The target is a TIGR02450 family Trp-rich protein from Gammaproteobacteria.

Target sequence: MHQINPNKLLLSKWTSTSPQYKEKHFIVTKLIRDEEETVIECVLEAVINKNQHTTPWQVLKSSDNWQQGWK

Starting binder: SLHEEKELRKFIKKLILLIKLAAYFKKKGQYKKAEIVYYIILKEIDEYEKRNGGDDDEILRRVILIAASAISDIFADEEEDENQ

The predicted pose of the binder on its target:
């Protein structure tokens, strides 16, 4: 499991270990917060095509599914 | 520092050349070679940030975003090219 501070996720680089649709490399382009300013979701943008995926930020904790950086 | 600025300029020049090369291969229909250059670009960015991005470097982050957008512009048209 990755140790992540979600407030520092913006512009971080990520690699999917099980890429789909040629989408292997991502960058976090947006953080989504609740009314108490707690980060709840992030937007992962695929580098190859700019497709954006909004997801609970905690999915990035899984080292089985995600690597930090562009590997 | 002056060293960091010189290294960043070298890095930017390398990225520009690699991006132009990927665009060249894509235009020539050499899609596999273009894809190889794409992966080279991503590796170069990751390695540069690992060596040089110890602090929050706003300039480096903007360079990375601009490069990613340029890469995406090259490869986002891939579906149209393949349908020709």
């Amino acid at each position: 499991m990755h140790q992540i501070n979600p407030n520092k996720l913006l512009l971080s680089k990520w690699t999917s270990t099980s890429p789909q649709y040629k989408e292997k490399h991502f960058i976090v382009t947006k953080l989504i917060r609740d009314e108490e300013e707690t980060v709840i979701e992030c937007v992962l943008e695929a580098v190859i095509n700019k497709n954006q995926h909004t997801t609970p930020w905690q999915v990035l904790k899984s080292s089985d599914n995600w690597q930090q950086g562009w590997k | 520092s002056l060293h960091e600025e010189k290294e960043l300029r070298k890095f930017i020049k390398k990225l520009i050349l690699l991006i132009k090369l990927a665009a060249y291969f894509k235009k020539k229909g050499q899609y596999k070679k273009a894809e190889i250059v794409y992966y080279i670009i991503l590796k170069e960015i990751d390695e540069y940030e690992k060596r040089n991005g110890g602090d929050d470097d706003e300039i480096l982050r903007r360079v990375i975003l601009i490069a990613a957008s340029a890469i995406s512009d090259i490869f986002a048209d891939e579906e149209e090219d393949e349908n020709q």

All structures and outcomes here are computed predictions, and no affinity has been measured.

Q: In the binder's helix 3, A68 grazes target V47, while D73 has no lasting contact with the target. What does A68R+D73R do?

A: Predicted binding is far weaker, and the starting binder remains the working design. No reliable bound structure emerges. Arginine may be too bulky for the space beside target V47, though the effects of the two changes cannot be separated.

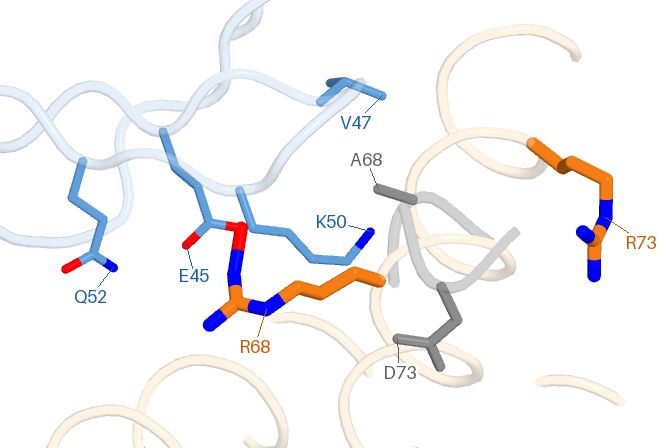
A68R+D73R near target E45, V47, K50 and Q52, with old side chains gray, new ones orange and target residues blue. Throughout, dashed lines are the polar contacts of just the one model drawn; the text counts only contacts that most of the models share.

Q: Binder L65, in helix 3, rests against target L11. How does L65P fare?

A: Predicted affinity is higher, so this becomes the working design. P65 only brushes target L11 and I27, but binder Y38 now packs against and hydrogen-bonds to target H25, and binder I64 reaches target K13. Proline usually strains a helix, and here it may shift how the binder sits.

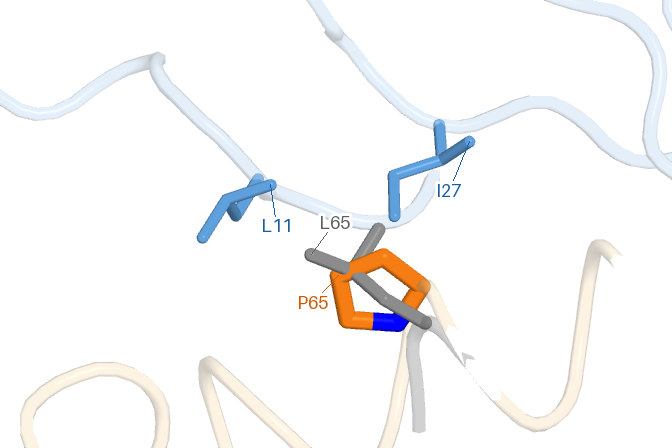
L65P beside target L11 and I27.

Q: Binder S69, in helix 3, hydrogen-bonds to target K50, while A22 (helix 1) and K43 (helix 2) have no regular target partner. What follows from A22L+K43H+S69D?

A: Predicted binding is about the same, and the working design stays. D69 forms a salt bridge with target K50 but lies near the negative target E45, so attraction and repulsion may cancel. L22 and H43 stay off the interface.

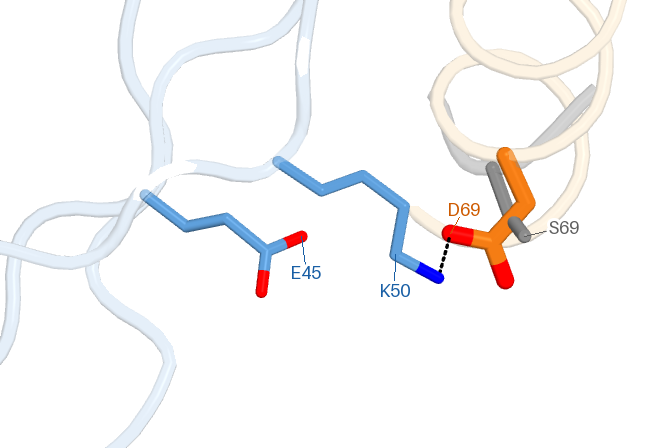
S69D with target E45 and K50.

Q: Binder Y38, in helix 2, packs against and hydrogen-bonds to target H25. In helix 3, S69 hydrogen-bonds to target K50 and F75 lies against target I48. What about Y38A+S69N+F75Q?

A: The calculation strongly disfavors this variant, which is dropped. It has no dependable placement on the target. Losing two aromatic rings probably removes important packing, although no single change can be blamed.

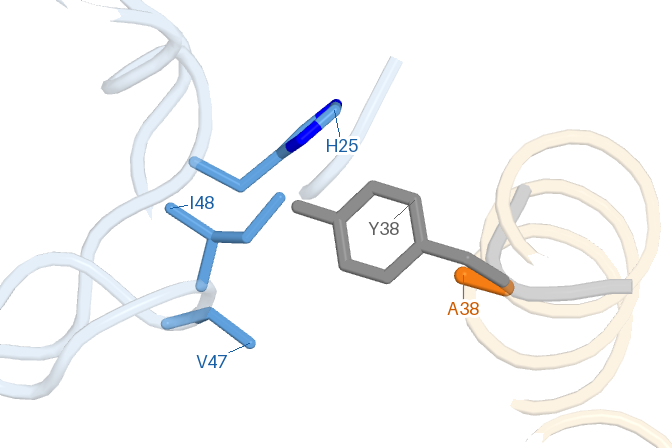
Y38A laid onto the earlier design's pose, with target H25, V47 and I48.

Q: E82, in the binder's tail, forms a salt bridge with target K22. What is the effect of E82A?

A: Predicted affinity hardly moves, and the change is not kept. A82 has no persistent target contact. A salt bridge from a flexible tail may be worth little, since water serves both charges nearly as well.

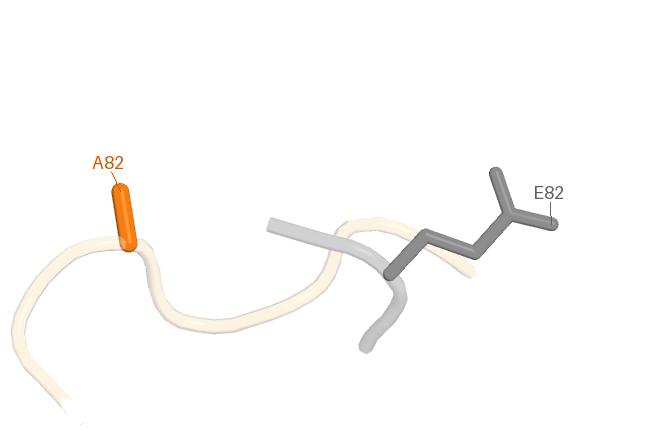
E82A, with the old binder laid onto the new pose.

Q: Binder D46, in helix 2, lies against target K13, G69 and W70, forms salt bridges with target K13 and K71, and hydrogen-bonds to the W70 backbone. Binder Y38 engages target H25, and E78 in the tail grazes target K22. How does Y38L+D46S+E78A compare?

A: It is predicted to destabilize the complex greatly and is discarded. No trustworthy binding mode is found. Serine lacks aspartate's charge and leucine lacks tyrosine's hydroxyl, so either loss could contribute.

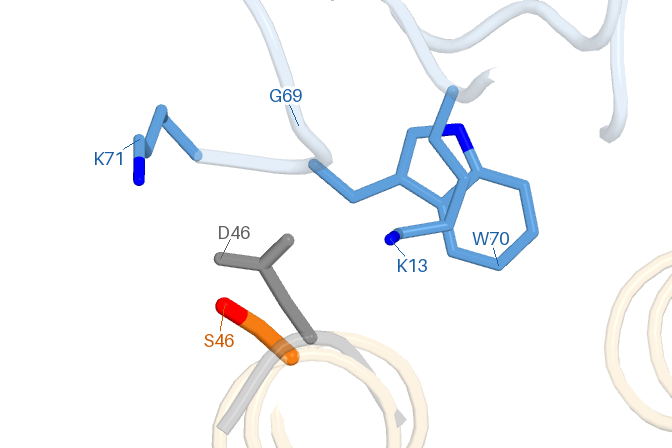
D46S laid onto the earlier design's pose, with target K13, G69, W70 and K71.

Q: Binder L60, in helix 3, makes no sustained contact with the target. Does L60F matter?

A: Predicted binding is essentially unchanged, so L60 stays. F60 does not engage the target either, which probably explains the tolerance. A new contact between binder I64 and target I27 brings no evident benefit.

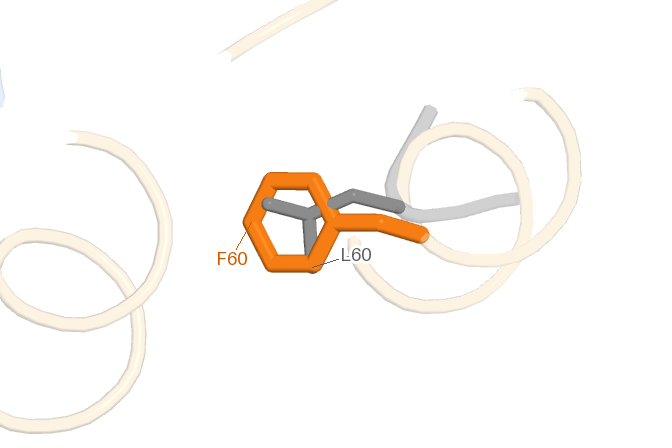
L60F on the binder.

Q: Binder R61, in helix 3, leans on target L11. What happens with R61I?

A: Predicted affinity is lower, and R61 is retained. I61 still meets target L11, but binder S69 loses its hydrogen bond to target K50, and binder I64 trades target K13 for I27. The shorter, branched side chain may shift how helix 3 lies.

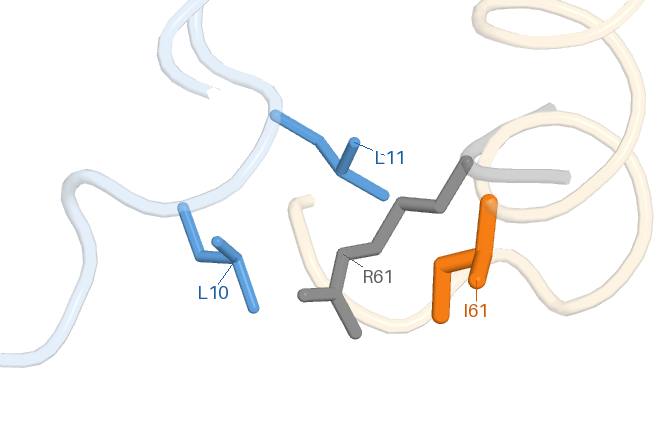
R61I beside target L10 and L11.

Q: Binder K43, in helix 2, is off the interface, and A68, in helix 3, only skims target V47. How does K43H+A68T do?

A: The calculation favors it, and it becomes the working design. T68 packs against target V47 and W70, while H43 has no target partner. Binder D46 loses its hydrogen bond to the W70 backbone, and binder I64 eases away from target K13 and W70. Threonine filling a small gap is a plausible explanation, but it is not tested alone.

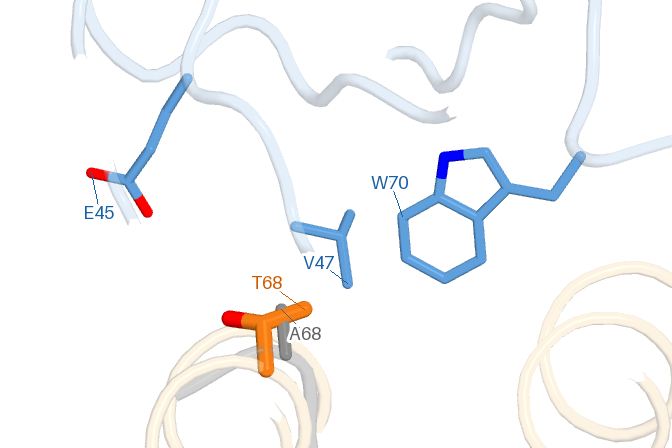
A68T with target E45, V47 and W70.

Q: In the binder's loops, D55 brushes target K8 and A76 sits against target N49. What does D55W+A76M do?

A: Predicted affinity is much lower, and neither change is carried forward. W55 lies against target L11, and M76 still meets target N49. These contacts do not explain the drop, though removing a negative charge near target lysines may contribute.

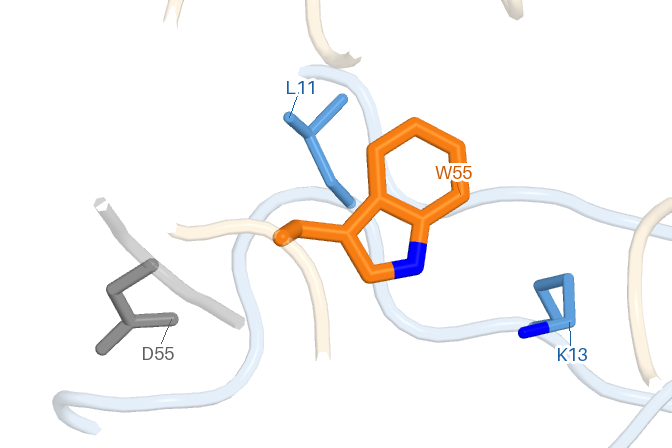
D55W with target L11 and K13, the old binder laid onto the new pose.

Q: In the working design, I19 (helix 1), P65 (helix 3) and E78 (tail) now all lack a consistent target contact. What comes of I19L+P65L+E78A?

A: This variant is predicted to stabilize the complex and takes over as the working design. L65 again rests on target L11, while L19 and A78 stay clear of the target. Since proline was favored over leucine earlier, the preference at 65 may depend on neighbours such as binder T68, or the other two changes may supply the gain.

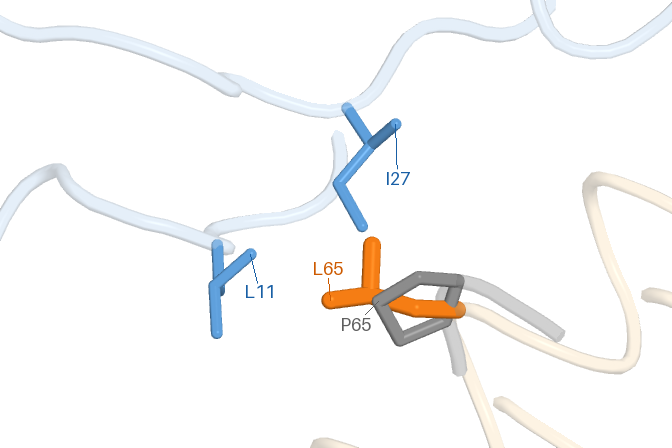
P65L beside target L11 and I27.

Q: Binder E49, in helix 2, forms a salt bridge with target K13, and loop residue A76 lightly touches target I48 and N49. How does E49I+A76K fare?

A: Predicted binding is weaker, so the working design stands. I49 touches target K13 but cannot pair with its charge, and K76 lies against target N49. The lost salt bridge and an added positive charge near a lysine-rich surface are both possible causes.

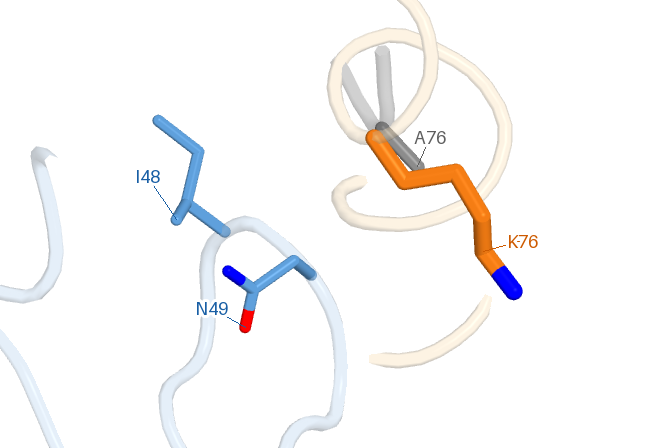
A76K beside target I48 and N49.

Q: Binder Y39, in helix 2, packs against target H25. What is expected of Y39E?

A: The change is disfavored by the calculation and is not kept. E39 makes only glancing contact with target K24, H25 and K71. Placing an acid near lysines apparently does not repay the lost ring packing.

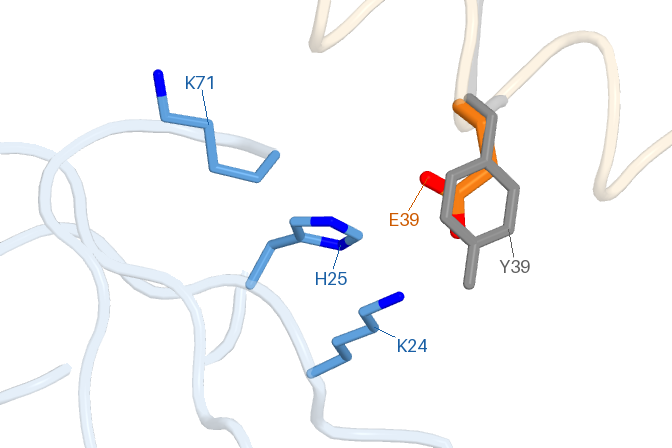
Y39E with target K24, H25 and K71.

Q: Binder D46, in helix 2, sits against target K13, G69 and W70 and pairs with the charge of K13. S72, in helix 3, contacts target N49 and K50. What about D46E+S72M?

A: Predicted binding is far weaker, and the variant is set aside. The binder sits differently, with E46 off the target and M72 against target H25 and W70. Either longer side chain may be incompatible with the earlier fit, even though the charge at 46 is preserved.

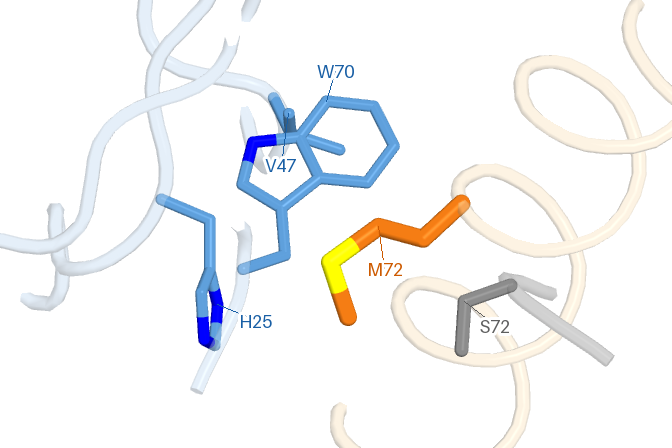
S72M with target H25, V47 and W70, the old binder laid onto the new pose.

Q: Binder Y38, in helix 2, hydrogen-bonds to target H25 and packs against it and target I48. Loop residue D55 now forms a salt bridge with target K8. What does Y38Q+D55E do?

A: Predicted affinity is lower, leaving the working design in place. Q38 just reaches target I48 and E55 only grazes target K8, although binder L42 gains contact with target V47. The cost probably comes from losing the tyrosine's contacts, the salt bridge or both.

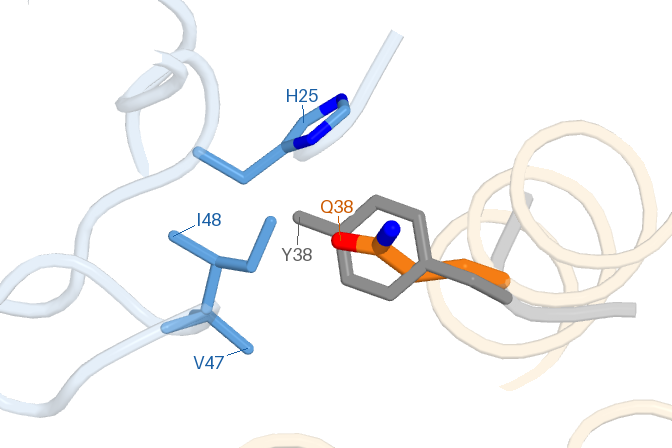
Y38Q with target H25, V47 and I48.

Q: Binder I64, in helix 3, lightly contacts target I27 and W70, while E4 (helix 1) and E35 (helix 2) have no stable target partner. How does E4L+E35Y+I64T compare?

A: The calculation strongly disfavors it, and it is not adopted. No convincing complex is modelled, and the slight contacts at stake do not explain this. Threonine may weaken helix 3 or its hydrophobic packing, and removing two acids may reduce attraction to the target.

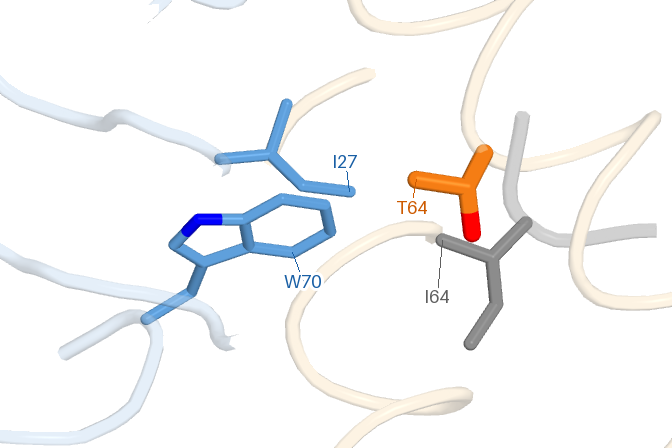
I64T laid onto the earlier design's pose, with target I27 and W70.

The best design overall carries I19L+K43H+A68T+E78A, with position 65 back to leucine. Its predicted binding is far stronger than the starting binder's, and its interface is modelled with confidence.

Final binder: SLHEEKELRKFIKKLILLLKLAAYFKKKGQYKKAEIVYYIILHEIDEYEKRNGGDDDEILRRVILIATSAISDIFADAEEDENQ

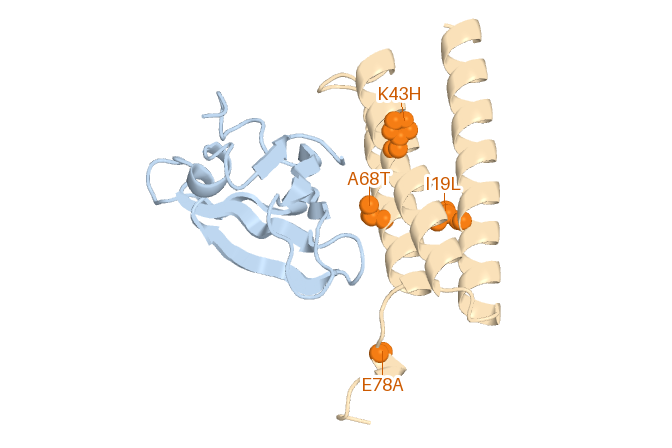
The final complex, with the target pale blue, the binder pale orange and side chains that differ from the start as orange spheres.

The predictions favor a binder that covers target H25, V47, I48 and W70 with two helices and offers acids to the surrounding lysines. On binder helix 2, that means tyrosines at 38 and 39 against target H25, hydrophobic L42 and I45 against target W70, and acidic D46 and E49 at target K13. In the binder's loops, D55 and D77 pair with target K8 and K22.

On binder helix 3, the favored design has compact side chains at 68, 69 and 72, with threonine against target V47 and W70 and serines by target K50. Binder I71 and F75 cover target V47 and I48, while binder R61 and L65 meet target L11, though proline at 65 is also favored in one setting.

The predictions argue directly against Y39E and R61I. From combined changes, they also caution against losing the ring at binder 38 or 75, replacing D46, E49 or D55, making 64 polar, and putting long side chains at 68, 72 or 76.